Target, cell division protein ZapC from Idiomarina loihiensis: MESESHWLWLFNTESGKLSVKLSDTDVFDTPYKPSQLVNIHFNEQMMDIEDATTFQIVSETLEAYPADKMPCAPQNAALNATAWCRFGRPQMPQSWHFQKSDISEWPLERRLCELNSGFDQGLFLILDTDDEFATCLLLSEGMQLSAIKSLRQYHVIKVTLNRLLPATVDLALSAQSNWGQQLA

Starting antibody Fv, with heavy (HC) and light (LC) chains each numbered sequentially: VH: QVQLVQSGAEVKKPGASVKLSCKASGYTFTEYYINWVRQAPGKGLEWIAKIKPSRGLTYYNEKFQGRATLTADKSTSTAYMQLSSLRSEDTAVYFCARDTPRYWVEGWFDYWGQGTTVTVSS VL: DIVMTQSPSSLSASVGDRVTITCQASVGISSVVAWYQQKPGKAPKALIYIASTEYSGVPDRFTGSGSGTDFTLTISSLQPEDFADYFCQQRNSQPYTFGGGTKVEIK

The two are predicted to dock like this:
């Protein structure tokens, strides 16, 4: 992957969505429309150093997982995460879609979580947390929230911390690591 | 443009408290964390705590829990750190430093104050 | 807490020399390491913020590398203004922790 400092934010004239110009011939579309975004008064805008940093760290975080355990291409998830971190409109929490957990705090190093709607359980990337809420980006291809409502891949939802579950992929990797260490 | 200006040097006796200030300018004070870091003479840097002034959200290094208290005054764009029950090992230069609010890049201290020397002696 | 072990604690070098400073983290931390320069009596100044990415305005002679547990800062051709203390810092988890520092003296 080339240096992110050469990438440009723009709006795709055909889709109307926020996009990244990766090269003269390669444009990546996010799923985000202007109504979901803020600070978007530009034609083209270079990614800044914090955008590039976000993309790199998210990519590295997701690439550390086995590809068959991830429901997404790490770079696609990282581009969408970077877009939302930069331009995403602040959201009201929507915790009522999800079952409660016993969690009251969430450690910084735990970057993935799962949410359970009672209809489906999806894998999410955490985009932000504080002492009350987490902003989560869906990595799974889709997630049913109710009988009539679904969340699409890379879309963002905000919840109270007591809805977060540890990601299954983190539990499985911890178990594999312990096995390897025990055999040595 | 971005500037953090700290209060003057302090000399204290063991058991006393000190309250240090850090006045911010050149950016929106409420949108960035202010971190406090100290450096004892001839030693490395040690992170103490951080505050986001918007609603006073704080995180403390457990080493300083109970002794350090961070506050912020939004009207004057000034962050404060109070350190109580001072001991000779608290003798250090205390820095404030700005930190990005962006979750994936936090812990990156882009602007620092000039430092405040605190000397604790009998 | 993540311990950052920095070496050497000091070194002396001549203008034009290549200088290498290392940091080792006590646990794996992907590339979330920063490097700072601190001149006598001054506050630290950021050089590198993701193991290898240079802060804007930092001279090309400063390069960082590494991932996982082992990280290096390299000054490819030491200049007179580069004598200073250098610190690594992890930001993988709180509390943020720093290496013990490396004092670079110019002969």
């Amino acid at each position: 992957m080339e240096s992110e400092s050469h990438w440009l934010w723009l709006f795709n004239t055909e889709s109307g969505k926020l996009s990244v110009k990766l090269s003269d011939t390669d444009v990546f579309d996010t799923p985000y429309k202007p109504s979901q975004l803020v600070n978007i008064h530009f034609n083209e805008q270079m990614m800044d150093i914090e955008d590039a940093t976000t993309f790199q760290i998210v990519s590295e975080t997701l690439e550390a997982y086995p590809a068959d355990k991830m429901p997404c291409a790490p770079q696609n998830a990282a581009l969408n995460a970077t877009a939302w971190c930069r331009f995403g409109r602040p959201q009201m929490p929507q915790s009522w879609h999800f079952q409660k957990s016993d969690i009251s705090e969430w450690p910084l190093e735990r970057r993935l979580c799962e949410l359970n709607s009672g209809f489906d359980q999806g894998l999410f990337l955490i985009l932000d947390t504080d002492d009350e809420f987490a902003t989560c980006l869906l990595l799974s291809e889709g997630m049913q929230l109710s009988a009539i409502k679904s969340l699409r891949q890379y879309h963002v939802i905000k919840v109270t911390l007591n809805r977060l579950l540890p990601a299954t992929v983190d539990l499985a990797l911890s178990a594999q690591s312990n096995w390897g260490q025990q055999l040595a | 443009q971005v500037q953090l200006v700290q209060s003057g040097a302090e000399v204290k006796k063991p058991g006393a408290s000190v309250k240090l200030s850090c006045k911010a300018s050149g950016y929106t004070f409420t949108e960035y964390y202010i971190n406090w870091v100290r450096q004892a003479p001839g030693k490395g840097l040690e992170w103490i705590a951080k505050i986001k002034p918007s609603r006073g959200l704080t995180y403390y290094n457990e080493k300083f829990q109970g002794r350090a208290t961070l506050t912020a005054d939004k009207s004057t764009s000034t962050a404060y750190m109070q350190l109580s029950s001072l001991r000779s090992e608290d003798t250090a230069v205390y820095f404030c430093a700005r930190d990005t609010p962006r979750y994936w890049v936090e812990g990156w201290f882009d602007y620092w104050g000039q430092g405040t020397t605190v000397t604790v002696s009998s | 807490d993540i311990v950052m072990t920095q070496s050497p604690s000091s070194l002396s070098a001549s203008v034009g020399d290549r200088v290498t400073i290392t940091c080792q983290a006590s646990v794996g931390i992907s590339s979330v390491v920063a490097w700072y320069q601190q001149k006598p009596g001054k506050a630290p100044k950021a050089l590198i913020y993701i193991a290898s990415t240079e802060y804007s305005g930092v001279p090309d002679r400063f390069t960082g590398s590494g991932s996982g547990t082992d990280f290096t800062l390299t000054i490819s051709s030491l200049q007179p203004e580069d004598f200073a203390d250098y610190f690594c810092q992890q930001r993988n988890s709180q509390p943020y922790t720093f290496g013990g520092g490396t004092k670079v003296e110019i002969k």

All structures and binding effects here are predicted by computation, not measured in a laboratory.

## Variant 1

In which direction, if any, does LC N92K move binding?

Prediction: Essentially neither. LC N92 only grazes target L108, E109 and R111, and lysine grazes just R111, so little seems to be at stake. The starting design stays.

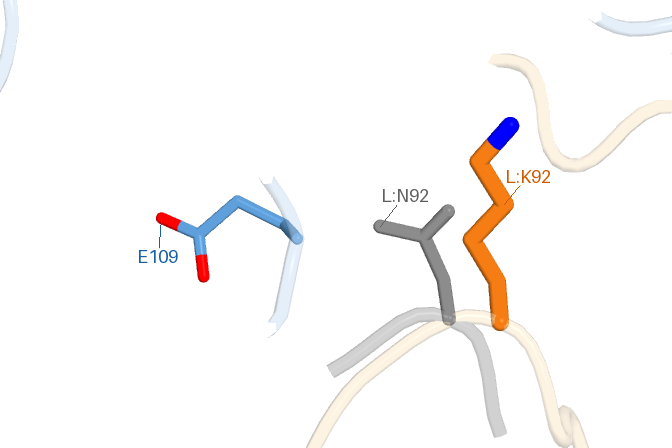
LC N92K near target E109, with the old side chain gray, the new one orange and the target blue. Only one of the repeated predictions is pictured each time, with dashes for its possible hydrogen bonds; the text follows the consensus of the predictions, so the two can differ.

## Variant 2

Where does LC Y49Q stand relative to the best design so far?

Prediction: Far behind. This framework tyrosine rests against I49 and T53 on a target helix. With glutamine, the antibody cannot be placed reliably, suggesting that a flexible polar side chain cannot replace the ring's packing. Tyrosine stays.

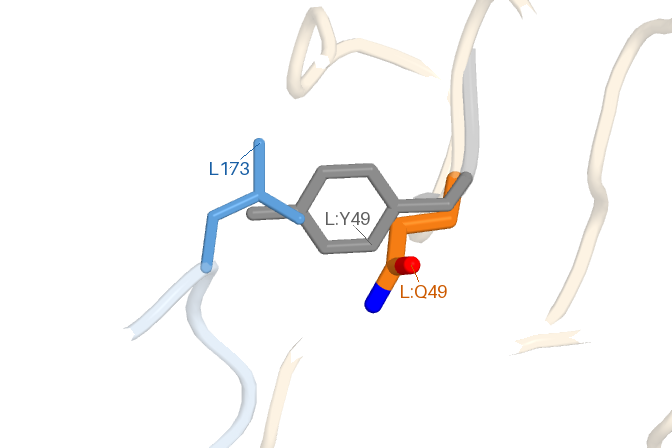
LC Y49Q near target L173, with the old binder overlaid on the new pose.

## Variant 3

Is binding diminished by LC Q94H?

Prediction: No, it is enhanced. Glutamine hardly reaches target L108, whereas histidine packs against it. The flat ring probably covers this hydrophobic loop residue better, although HC Y103 loses its hydrogen bond to that leucine's backbone. The substitution is carried forward.

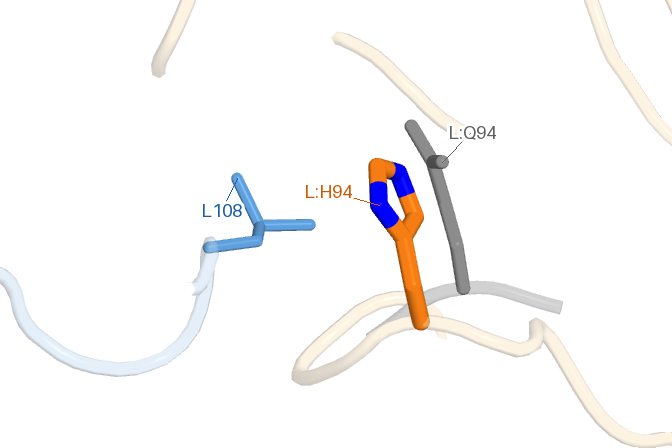
LC Q94H beside target L108.

## Variant 4

Does HC R55Y + HC V105H improve recognition of the target?

Prediction: No, recognition worsens greatly. HC R55 forms salt bridges with target D130 and D131, and HC V105 sits against target E50 and T53. The variant has no dependable pose. Lost charge pairing or crowding at the helix could be responsible, and neither substitution is kept.

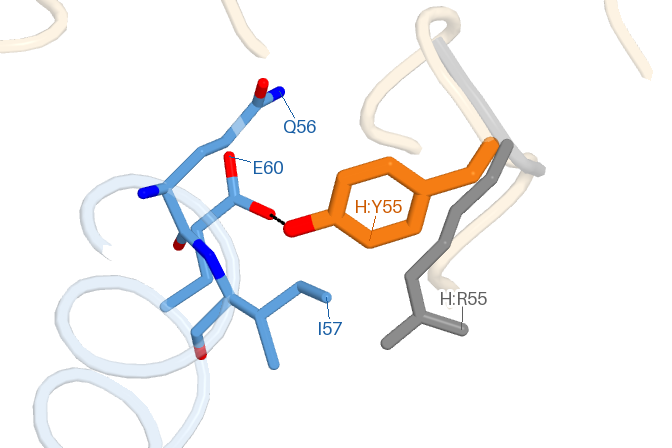
HC R55Y near target Q56, I57 and E60, with the old binder overlaid on the new pose.

## Variant 5

Is HC K50I + LC S30H + LC N92H a stronger binder, a weaker one or unchanged?

Prediction: Much weaker. HC K50 has no steady target contact, and LC S30 and N92 only brush the surface. The variant docks differently, with both histidines against target I148 and HC I50 near target G118. The old contacts do not explain this move, and the set is dropped.

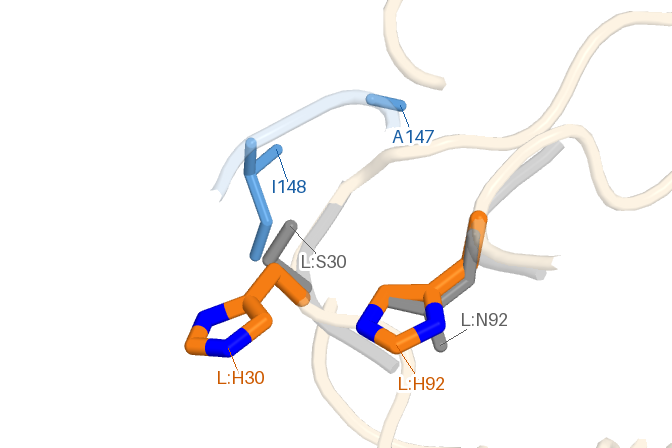
LC N92H + LC S30H near target A147 and I148, with the old binder overlaid on the new pose.

## Variant 6

Which way does binding go with HC W104K + LC T53N + LC R91D?

Prediction: It deteriorates sharply. HC W104, in CDR-H3, nestles among target I57, V58, T61, R111 and L125 and hydrogen-bonds to the I126 backbone. LC T53 touches target I49, while LC R91 lies near the like-charged target R111. No reliable pose emerges after the change. Putting lysine into a largely hydrophobic site is a plausible cause, though it is not isolated. None is kept.

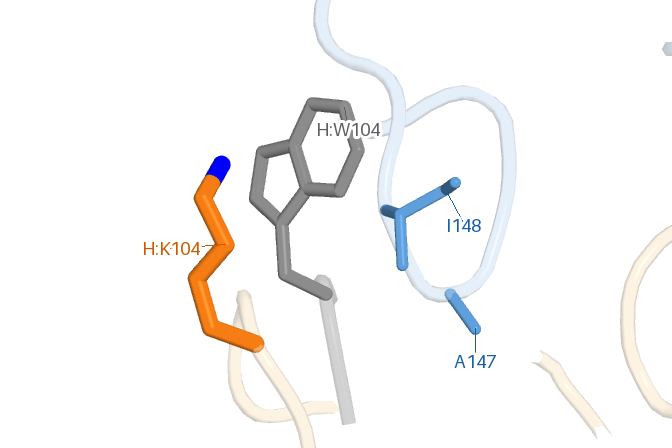
HC W104K near target A147 and I148, with the old binder overlaid on the new pose.

## Variant 7

How does HC K50R + HC V105L + LC R91H compare with the best design so far?

Prediction: It comes out ahead. HC R50 still has no steady partner, and HC L105 keeps valine's contacts with target E50 and T53. LC H91 skims target L108 and removes a positive charge near target R111, perhaps easing repulsion. Elsewhere, LC Y96 gains packing against target L108, while HC T100 lets go of target E50. All three substitutions are carried forward, their separate contributions unknown.

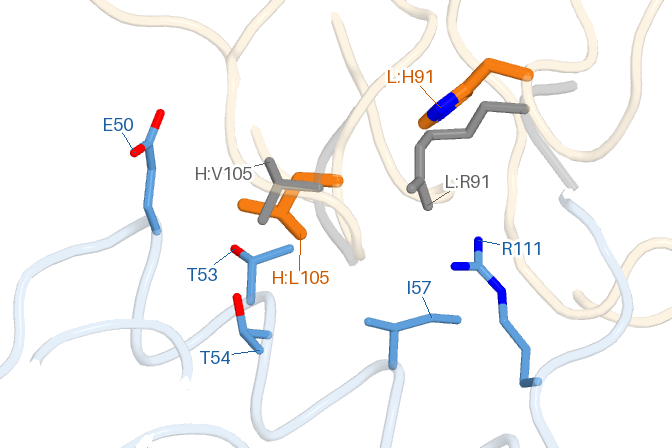
HC V105L + LC R91H with target E50, T53, T54, I57 and R111.

## Variant 8

Does HC R50V + HC W104Y + LC V32L confer better recognition?

Prediction: No, far poorer recognition. The antibody shifts, leaving HC Y104 against target I148, LC L32 near target A147 and I148, and HC V50 grazing target G118. The tryptophan's hydrophobic contacts disappear, as does the packing of LC V32 against target I57. Tyrosine may be too small or polar to replace tryptophan, but the other substitutions could contribute. The set is dropped.

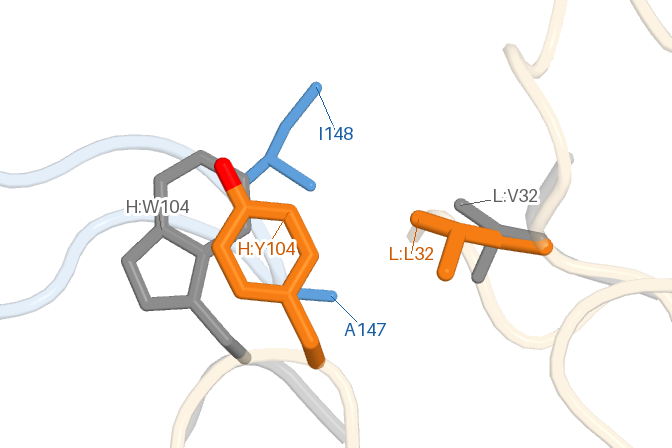
HC W104Y + LC V32L near target A147 and I148, with the old binder overlaid on the new pose.

## Variant 9

Does HC R102Y + HC Y103R + LC V32M diminish binding?

Prediction: Yes, severely. HC Y102 hydrogen-bonds to target E50 but lacks arginine's salt bridges to D48, E50 and D51. HC R103 gains a salt bridge to target D128 but gives up tyrosine's packing against L108, R111, I126 and L127. LC M32 still touches target I57. The new polar contacts apparently cannot repay these losses, and none of the substitutions is kept.

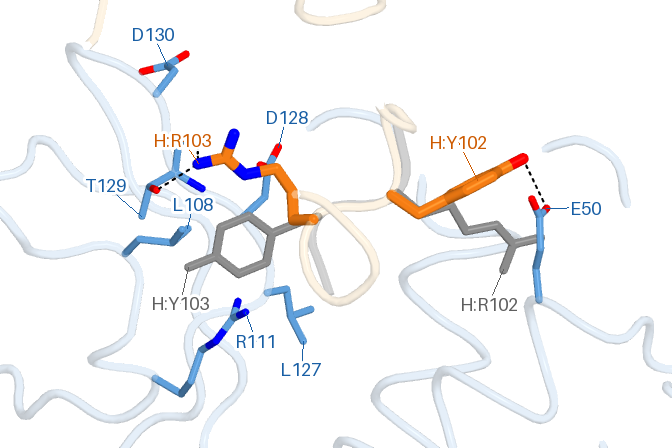
HC Y103R + HC R102Y with target residues including E50, L108, R111, D128 and T129.

## Variant 10

Which bin fits HC R102K + LC V32H + LC N92R: stronger, weaker or no change?

Prediction: No appreciable change. Of arginine's salt bridges, HC K102 retains only that to target E50. LC H32 maintains contact with target I57. LC R92 hydrogen-bonds to the target E109 backbone but brings positive charge near R111. Gains and losses may cancel, and the best design so far stands.

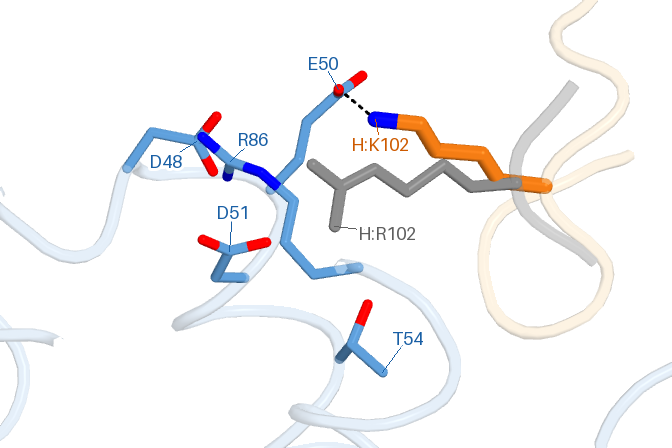
HC R102K with target D48, E50, D51, T54 and R86.

## Variant 11

In which direction does HC E106R + LC V32Y + LC S93R shift binding?

Prediction: It improves slightly. HC E106 merely brushes target L108, whereas arginine forms a salt bridge with target D128 and a hydrogen bond to the T129 backbone. Positive charge plausibly suits this acidic stretch, where HC R50 now pairs with target D131. LC Y32 adds target R111 to its I57 contact, and LC R93, like serine, lies against target E109. All three are carried forward together.

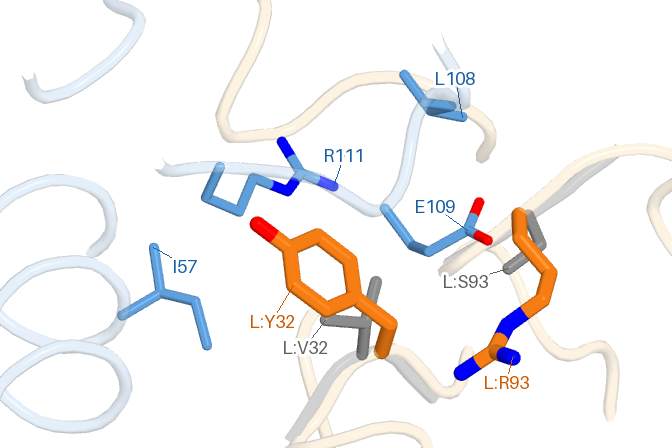
LC V32Y + LC S93R with target I57, L108, E109 and R111.

## Variant 12

Where does HC T58N + LC T53Y + LC N92Q place against the best design so far?

Prediction: Behind it. HC N58, like threonine, scarcely reaches target D131. LC Y53 trades a hydrogen bond with target T53 for one with Q56, and LC Q92 settles against target E109 and A184. LC Y32 loses target R111, but the contacts do not clearly explain the decline. The set is dropped.

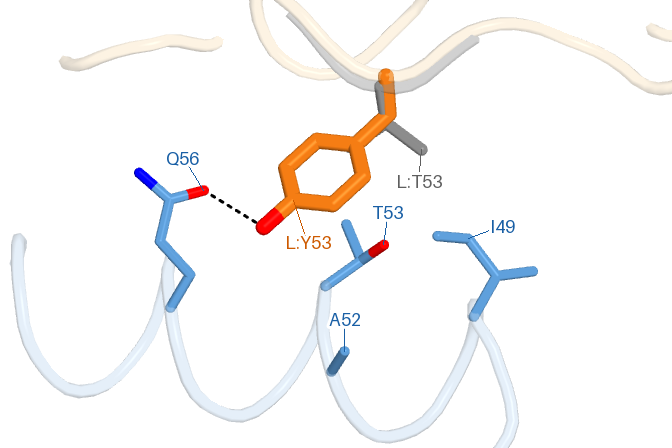
LC T53Y with target I49, A52, T53 and Q56.

## Variant 13

Is binding reduced with HC W104D + LC R93K?

Prediction: Yes, drastically. The variant finds no trustworthy pose. Lysine preserves the charge of LC R93, which touches target E109. The likelier cause is therefore the small, charged aspartate replacing HC W104 among target I57, V58, L125 and L127. Neither substitution is kept.

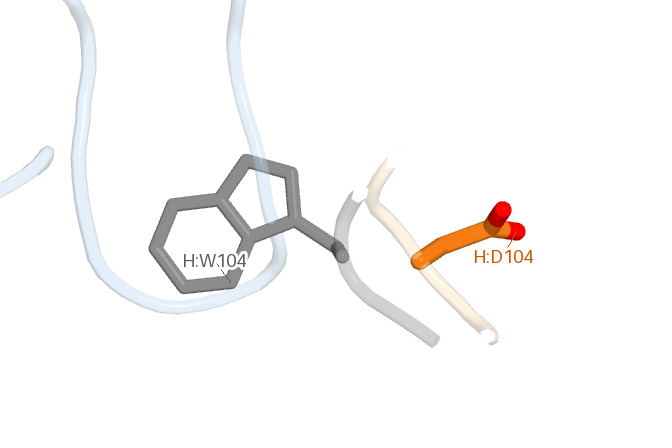
HC W104D with the old binder overlaid on the new pose and no target residue near enough to draw.

## Variant 14

Does HC R102N improve recognition?

Prediction: No, recognition is about the same. Asparagine loses the salt bridges to target E50 and D51 but still hydrogen-bonds with E50 and T54. Removing a positive charge near target R86 may offset the loss. Arginine stays.

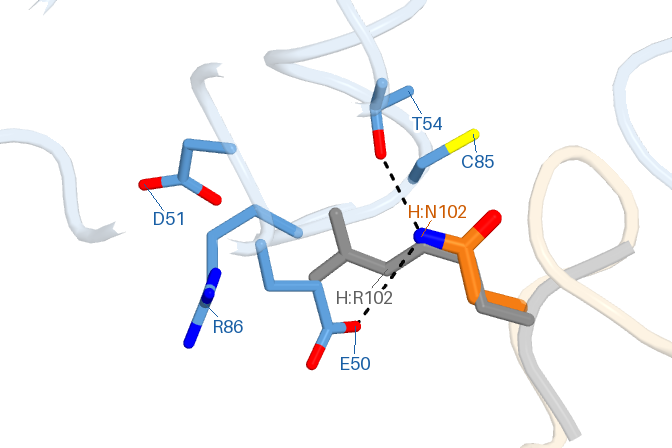
HC R102N with target E50, D51, T54, C85 and R86.

## What the predictions favor

The best design overall is variant 11, predicted to bind far better than the start. It carries HC K50R + HC V105L + HC E106R + LC V32Y + LC R91H + LC S93R + LC Q94H.

Final sequence: VH: QVQLVQSGAEVKKPGASVKLSCKASGYTFTEYYINWVRQAPGKGLEWIARIKPSRGLTYYNEKFQGRATLTADKSTSTAYMQLSSLRSEDTAVYFCARDTPRYWLRGWFDYWGQGTTVTVSS VL: DIVMTQSPSSLSASVGDRVTITCQASVGISSYVAWYQQKPGKAPKALIYIASTEYSGVPDRFTGSGSGTDFTLTISSLQPEDFADYFCQQHNRHPYTFGGGTKVEIK

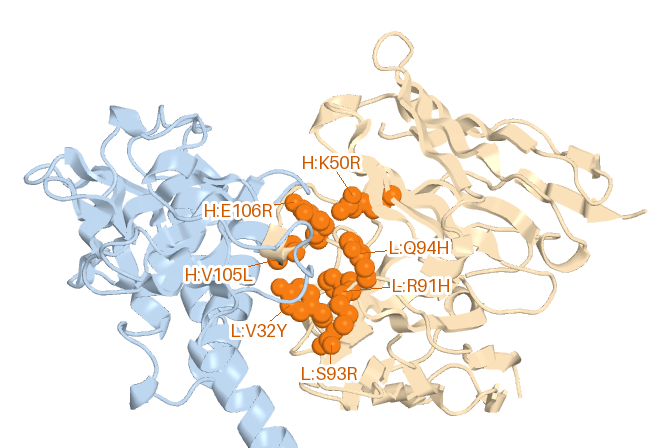
The final complex, with the target pale blue, the binder pale orange and side chains that differ from the start as orange spheres.

The predictions favor an aromatic core in CDR-H3: HC W104 between the target's helix and strand, and HC Y103 across target L108, R111 and I126 to T129. Around it, they favor arginines at HC 50, 55 and 106 facing the acidic target stretch from D128 to E132, and an aliphatic side chain at HC 105. LC 94 benefits from histidine against target L108, and the best combination has tyrosine at LC 32 and histidine at LC 91. HC 102 accepts a neutral hydrogen-bonding side chain.

Most of these preferences are inferred from grouped substitutions. With that caution, the predictions argue against trading LC Y49 for glutamine, removing the charge at HC 55, or replacing HC Y103 or W104 with charged or smaller side chains.